# Shaping a minibinder against an ESAT-6-like protein

The target is an ESAT-6-like protein from Eubacteriales: MSAFSVTASQLRKKAEDLTNLNSRLKNEIGTLEGYENQLASMWEGQAQAAFRNAFNNDKGQMNAFATAIDQYVTALLNIAAKYEQAEQKNQEIASSRTYK

The starting binder has 94 residues and three helices: DDDDDDDAFDVLELIIEVFLDDPDDGILDDEIAELKKKIRRLAGGFVFILAIITAASKIKKSSSKKSSKKRKKILKKIFKKAKKVRDKLEELVQ

In silico complex, binder last:
Amino acid sequence: MSAFSVTASQLRKKAEDLTNLNSRLKNEIGTLEGYENQLASMWEGQAQAAFRNAFNNDKGQMNAFATAIDQYVTALLNIAAKYEQAEQKNQEIASSRTYK
Amino acid sequence: DDDDDDDAFDVLELIIEVFLDDPDDGILDDEIAELKKKIRRLAGGFVFILAIITAASKIKKSSSKKSSKKRKKILKKIFKKAKKVRDKLEELVQ
Repeated sequence: MSAFSVTASQLRKKAEDLTNLNSRLKNEIGTLEGYENQLASMWEGQAQAAFRNAFNNDKGQMNAFATAIDQYVTALLNIAAKYEQAEQKNQEIASSRTYK
Repeated sequence: DDDDDDDAFDVLELIIEVFLDDPDDGILDDEIAELKKKIRRLAGGFVFILAIITAASKIKKSSSKKSSKKRKKILKKIFKKAKKVRDKLEELVQ
């Protein structure tokens, strides 16, 4: 009762949702450049440079985040495949009368 | 449906929301665990940068109604989105 199995379908749905959103994230990083340009004009000299450097670092973190999400999606799909294999094996057991 | 602003912060908030909807909670996989830690750390970094943007806006400005209104709207959106991301991260850290 307490040992609920996560279905392969649930893992694949999560992976699909994250893949779609991650593709959108990569496309939308450009809107952050628009924000940066509007906000950076509020400073001059070294303060503006410091802001732009900090913002560029945050964009780098977003790229690393997107890469980590892609890796996580791949790992979820691998686990989903394992659950599909286990499901198929359970069906084979049920049809072979190995249940007591 | 995506008929709103779907800038990177909107998408980040949605990614974290899907990430927190965790059907893999019972999965014992070292790669999954390490990737979850990495993802949480990176998302936390975004909240820090957004806080800097908000603080800079407070210091710089106040007066001109027209340009101030547009900047305030942009900055309020950024801060609201950063708060949502931070709240989702706090759920994850528990």

The site lies along the target's helices, where Leu18, Leu21, Leu25, Met62, Phe65, Ile69 and Tyr72 form a largely nonpolar surface bordered by charged Lys14, Arg24, Glu28 and Asp58. All structures and binding outcomes here are computed, not measured.

Below, spelled-out residues belong to the binder and three-letter names to the target. The parent is the best design so far.

## Trial 1

Aspartate 24 to isoleucine removes a loop salt bridge to Lys14 and a hydrogen bond to Tyr72. Isoleucine 52 to arginine, isoleucine 78 to methionine and leucine 89 to phenylalanine alter positions without steady contacts.

The design is predicted to bind more tightly and becomes the parent. Isoleucine 24 lies against Leu11, Tyr72 and Leu76, arginine 52 pairs with Asp58, and phenylalanine 89 reaches Phe65. Added burial and charge pairing may both contribute.

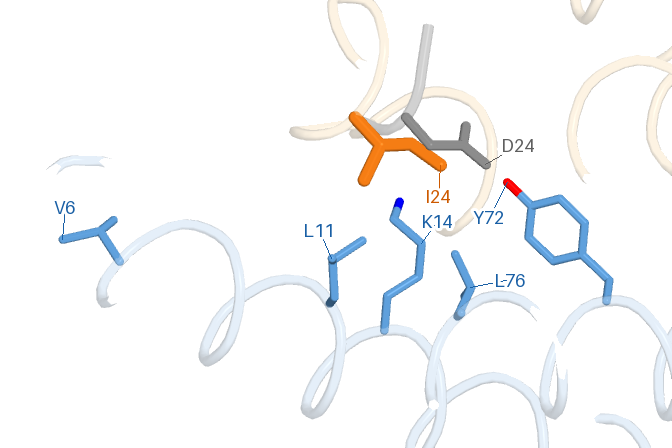
Aspartate 24 (gray, old) to isoleucine (orange, new), with target Leu11, Lys14, Tyr72 and Leu76 (blue). Only one of the repeated predictions is pictured each time, with dashes for its possible hydrogen bonds; the description keeps to bonds found in a majority of the models.

## Trial 2

Isoleucine 27 to leucine and isoleucine 32 to leucine reshape contacts with Leu11, Tyr72, Ala75 and Ile79. Lysine 36 to asparagine and lysine 38 to leucine change neighbors of Tyr72 and Ala68.

Predicted binding is much weaker. The binder shifts, and positions 32 and 36 disengage, suggesting that side-chain shape matters alongside hydrophobicity.

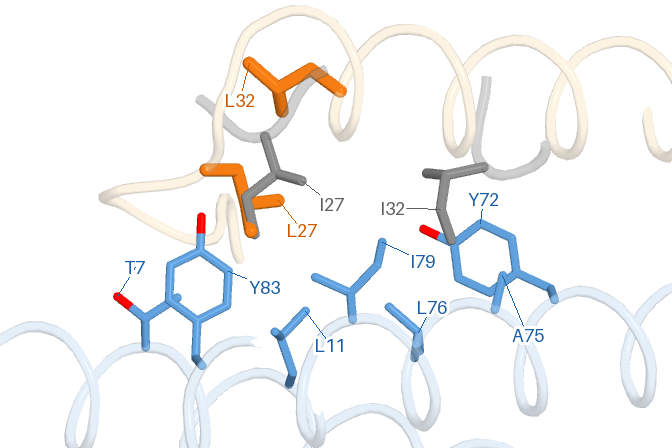
Isoleucines 27 and 32 to leucine, near Leu11, Tyr72 and Ile79.

## Trial 3

Aspartate 21 to tyrosine and aspartate 22 to glutamate alter partners of Lys14. Glycine 45 to histidine sits beside Gln61, and phenylalanine 46 to valine replaces a ring touching Leu25, Ile29, Met62 and Phe65.

This variant is predicted to bind more weakly. Histidine meets Gln61, but valine misses Leu25 and Ile29, and both bonds to Lys14 disappear. These losses probably outweigh the gain.

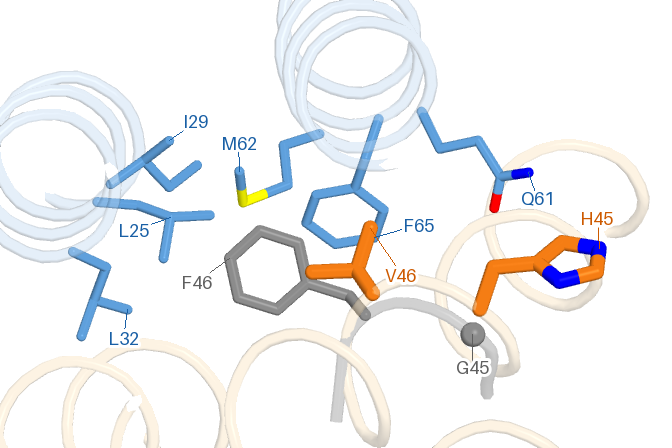
Phenylalanine 46 to valine and glycine 45 to histidine, near Leu25, Gln61 and Phe65.

## Trial 4

Phenylalanine 19 to threonine replaces a ring against Leu18, Ile69 and Tyr72. Isoleucine 27 to phenylalanine changes the partner of Leu11 and Ile79, and isoleucine 49 to lysine that of Asp58, Gln61 and Met62.

Much weaker binding is predicted. Threonine keeps only Tyr72, lysine only Asp58, and the new ring merely grazes Tyr83. Lost nonpolar packing is the likely cost.

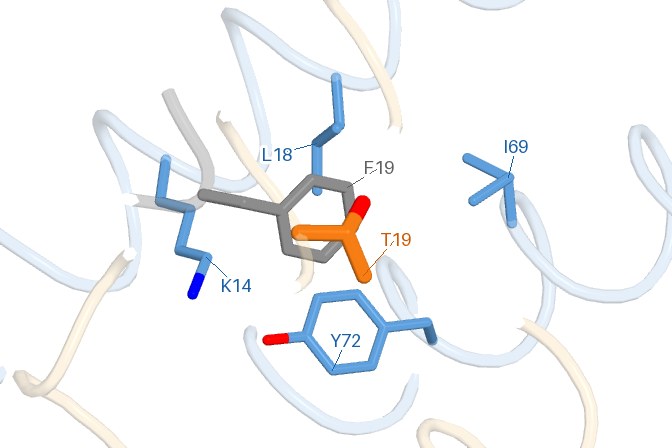
Phenylalanine 19 to threonine, near Leu18, Ile69 and Tyr72.

## Trial 5

Phenylalanine 19 to lysine puts a charge where the ring meets Leu18. Glutamate 31 to aspartate and isoleucine 32 to valine shorten neighbors of Ala75, while leucine 42 to histidine changes a contact with Ala64 and Phe65.

The binder is predicted to bind far more weakly. It shifts, and although histidine hydrogen-bonds to Gln61, lysine loses the ring's packing and valine retains only Tyr72. One polar bond seemingly cannot repay the lost burial.

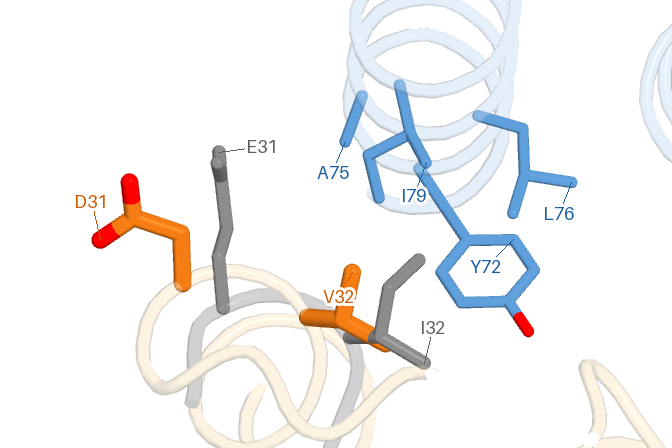
Isoleucine 32 to valine and glutamate 31 to aspartate, near Tyr72, Ala75 and Ile79.

## Trial 6

Leucine 12 to valine shortens a contact with Leu25 and Phe65, and glutamate 31 to aspartate one with Ala75. Aspartate 22 to glutamate and arginine 52 to tyrosine alter salt bridges to Lys14 and Asp58.

Modelled binding weakens sharply. The binder moves and all four new residues only brush the target, so lost packing and lost bridges may share the blame.

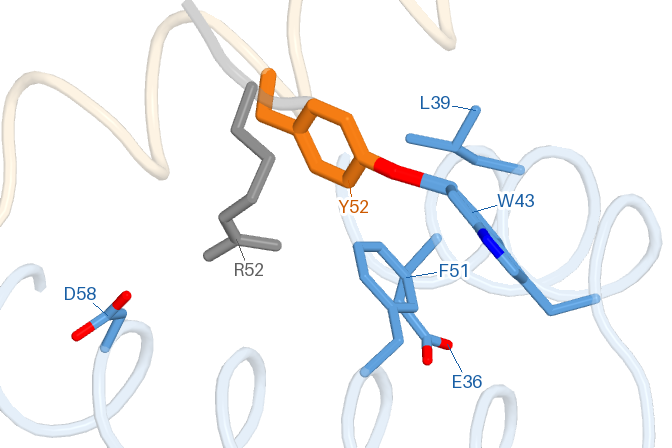
Arginine 52 to tyrosine, near Phe51 and Asp58.

## Trial 7

Isoleucine 15 to methionine and phenylalanine 19 to aspartate alter packing on Leu21 and Leu18, respectively. Isoleucine 27 to valine trims a Leu11 contact, and leucine 35 to phenylalanine enlarges the neighbor of Gln71 and Tyr72.

The prediction is far weaker binding, with no reliable placement from which to read contacts. A carboxylate facing nonpolar residues is one plausible cause.

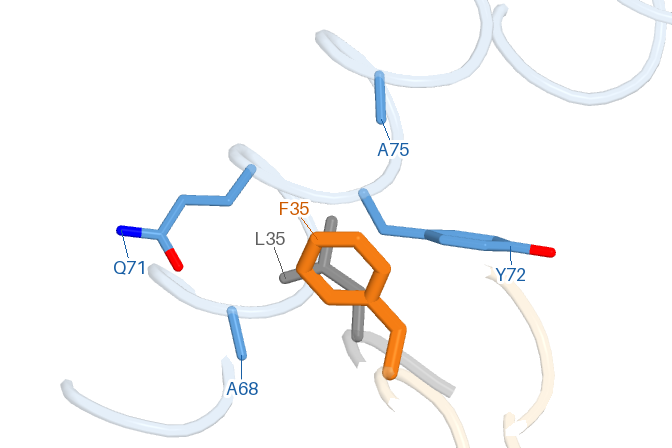
Leucine 35 to phenylalanine, near Gln71 and Tyr72.

## Trial 8

Leucine 12 to methionine changes the contact with Leu25 and Phe65, and glutamate 31 to glutamine that with Ala75. Leucine 35 to asparagine and lysine 36 to tyrosine replace two residues resting on Tyr72.

This design is expected to bind much more weakly. Methionine keeps both partners, and asparagine touches Tyr72 while bonding to the Gln71 backbone, but tyrosine finds no steady partner. Thinner nonpolar cover over Tyr72 may matter, though the contacts hardly explain so large a drop.

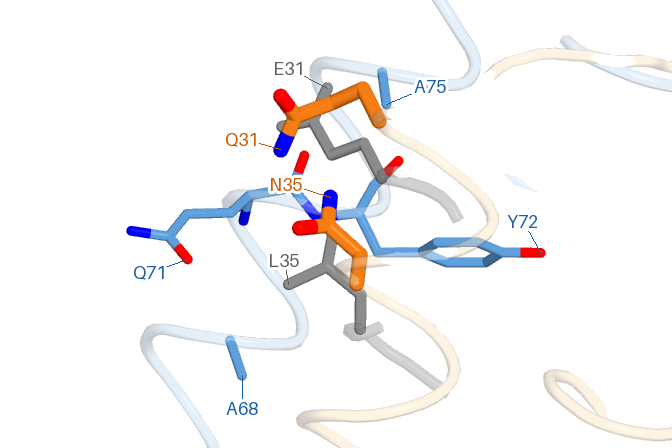
Leucine 35 to asparagine and glutamate 31 to glutamine, near Gln71, Tyr72 and Ala75.

## Trial 9

The replacements are isoleucine 27 to phenylalanine, isoleucine 39 to leucine, phenylalanine 46 to asparagine and isoleucine 53 to valine. Their old partners include Leu11, Ile69, Leu25 and Leu32, respectively.

Predicted binding falls steeply. In a shifted complex all four change partners, with asparagine making only a backbone hydrogen bond to Asp58. Removing a ring from a hydrophobic cluster probably contributes.

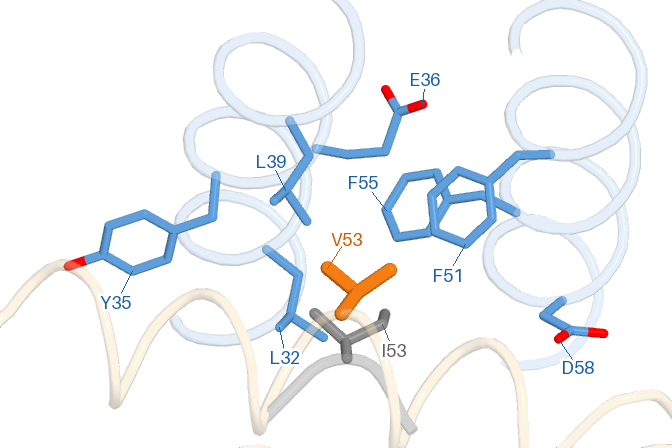
Isoleucine 53 to valine, near Leu32, Tyr35, Phe51 and Phe55.

## Trial 10

Phenylalanine 19 to tyrosine adds a hydroxyl to the ring touching Leu18, Ile69 and Tyr72. Proline 23 to asparagine replaces a contact with Gln10 and Lys14, and lysine 36 to glycine removes one with Tyr72.

The variant is predicted to bind far more weakly. It shifts, tyrosine makes only a backbone bond to Lys14, and the other two disengage. The hydroxyl may resist burial, and the backbone may become too flexible.

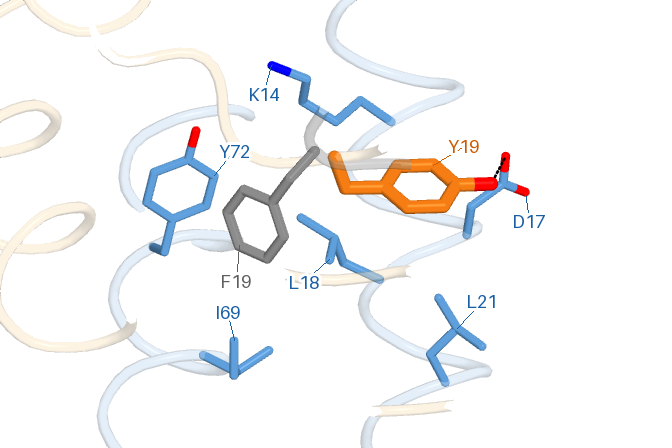
Phenylalanine 19 to tyrosine, near Lys14, Leu18 and Tyr72.

## Trial 11

Glycine 45 to serine and isoleucine 49 to valine change neighbors of Gln61. Lysine 60 to valine replaces a residue that touches Leu39 and Met42 and bonds to the Gln38 backbone.

Weaker binding is predicted. Positions 45 and 49 keep their partners, while valine 60 lies against Tyr35, Gln38 and Leu39. Its shorter reach, or packing lost elsewhere at Leu18 and Leu25, may be responsible.

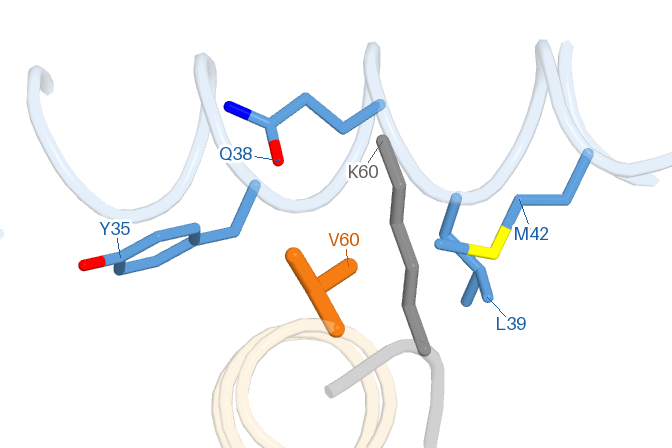
Lysine 60 to valine near Gln38, Leu39 and Met42, with the old binder overlaid on the new pose.

## Trial 12

Valine 11 to glutamine, phenylalanine 19 to tyrosine and isoleucine 24 to threonine add polar groups at positions touching Leu25, Leu18 and Leu11, respectively.

Computed binding is much weaker, and no dependable complex emerges. The cost of stripping water from those groups is a possible reason.

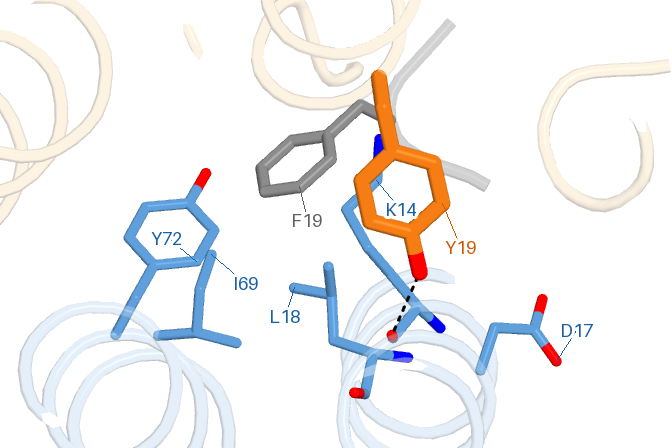
Phenylalanine 19 to tyrosine, near Leu18, Ile69 and Tyr72.

## Trial 13

Aspartate 7 to glutamate lengthens an acid near like-charged Glu28. Aspartate 21 to glutamate alters a residue with a backbone bond to Lys14, and serine 57 to tyrosine enlarges one touching Tyr35.

The design is predicted to bind more tightly, and all three replacements enter the parent. Glutamate 7 rests against Glu28 and forms a salt bridge with Arg24, while the others keep their partners. The longer acid's reach and the ring against Tyr35 could each help.

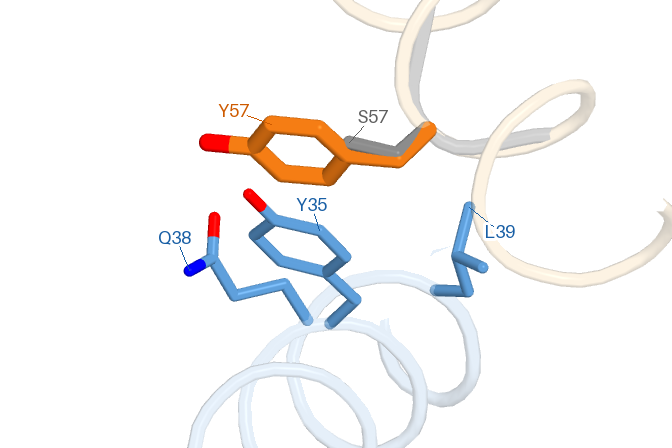
Serine 57 to tyrosine, near Tyr35, Gln38 and Leu39.

## Trial 14

Isoleucine 15 to valine, phenylalanine 19 to tyrosine and isoleucine 24 to glutamate alter contacts with Leu21, Leu18 and Leu11. Isoleucine 49 to phenylalanine enlarges the neighbor of Asp58, Gln61 and Met62.

Binding is predicted to be far weaker. The binder's position is too uncertain to assign contacts, but polar groups facing leucines and crowding at position 49 are possible causes.

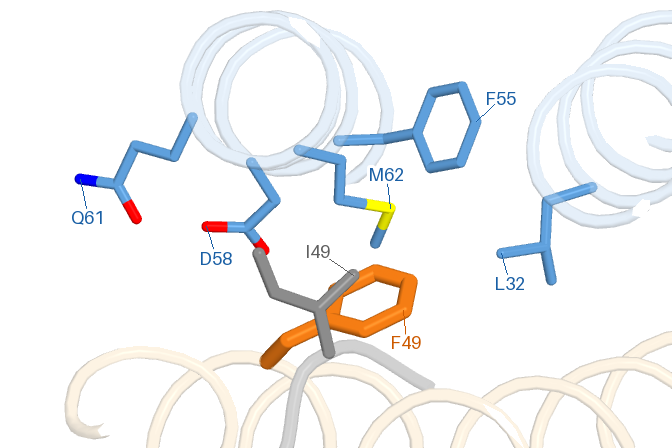
Isoleucine 49 to phenylalanine, near Asp58, Gln61 and Met62.

## Trial 15

Aspartate 6 to lysine and isoleucine 16 to phenylalanine change residues without steady partners. Lysine 60 to leucine replaces the contact with Leu39 and Met42.

The result is much weaker predicted binding. Phenylalanine reaches Phe65, but leucine disengages and binder positions 7 and 8 leave Glu28. Loosening at these edges may outweigh the new contact.

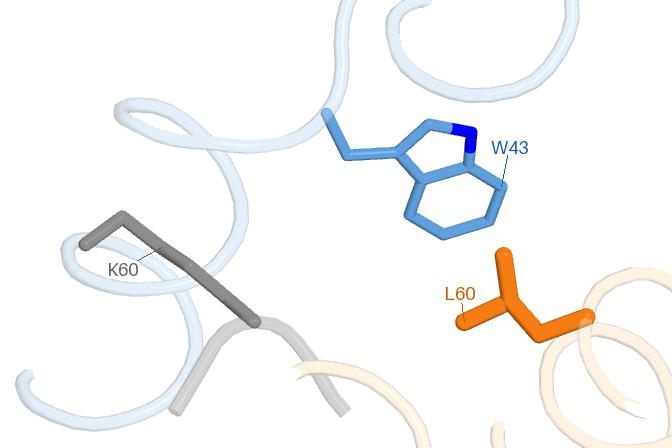
Lysine 60 to leucine near Trp43, with the old binder overlaid on the new pose.

## Trial 16

Phenylalanine 19 to valine shrinks the partner of Leu18 and Tyr72, and isoleucine 32 to leucine reshapes that of Tyr72, Ala75, Leu76 and Ile79. Serine 68 to aspartate changes a position without steady contact.

This design is expected to bind more weakly. Valine keeps both partners and leucine loses only Ala75, so the chemistry probably still suits while the fit is less complete.

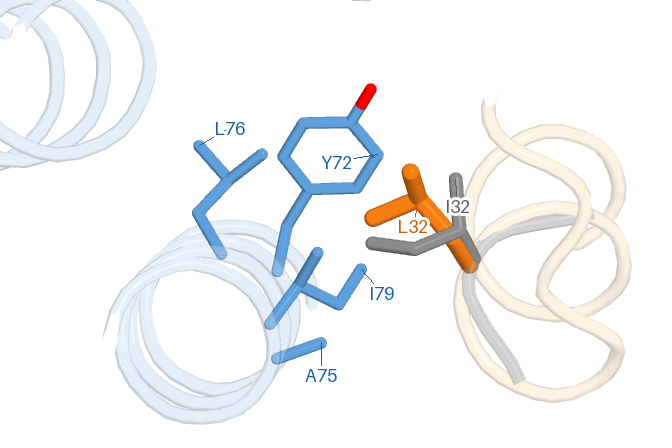
Isoleucine 32 to leucine, near Tyr72, Ala75, Leu76 and Ile79.

## Trial 17

Glutamate 7 to alanine removes the acid beside Arg24 and Glu28. Valine 18 to isoleucine enlarges a contact with Lys14, Asp17 and Leu18, and serine 63 to lysine changes an unengaged loop residue.

Predicted binding is essentially unchanged, and the parent stays. Isoleucine keeps the same partners, while alanine only skims Glu28. Losing attraction to Arg24 may be offset by relieving repulsion from Glu28.

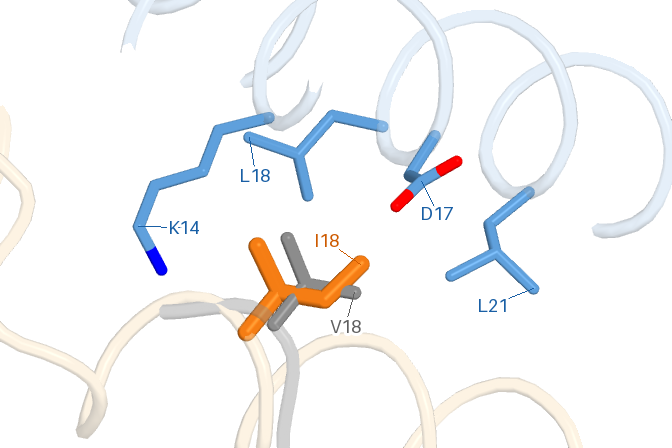
Valine 18 to isoleucine, near Lys14, Asp17 and Leu18.

## What the target wants

The best design combines trials 1 and 13 and is predicted to bind much more tightly than the start, with a confidently modelled interface: DDDDDDEAFDVLELIIEVFLEDPIDGILDDEIAELKKKIRRLAGGFVFILARITAAYKIKKSSSKKSSKKRKKILKKMFKKAKKVRDKFEELVQ

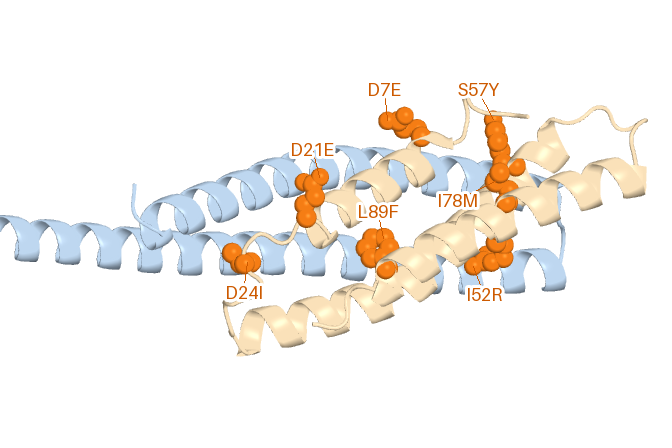
The final complex, with the target pale blue, the binder pale orange and changed side chains as orange spheres.

The predictions favor a continuous nonpolar face, although grouped replacements leave each position's role an inference. On the binder's first helix, valine 11, leucine 12, isoleucine 15 and phenylalanine 19 cover the target's leucines, and loop isoleucines 24 and 27 extend that cover to Leu11. On the second helix, isoleucines 32 and 39 and leucine 35 surround Tyr72, phenylalanine 46 spans Leu25 to Phe65, and isoleucines 49 and 53 continue the strip.

Around this face, the favored design places arginine 52 against Asp58, tyrosine 57 against Tyr35, and the long chains of lysines 36 and 60 against Tyr72 and Met42. Positions 7 and 18 appear more tolerant.

The predictions argue against polar groups in the nonpolar face, especially at position 19, against shrinking either interface phenylalanine at 19 or 46, and against assuming that leucine, isoleucine and valine are interchangeable.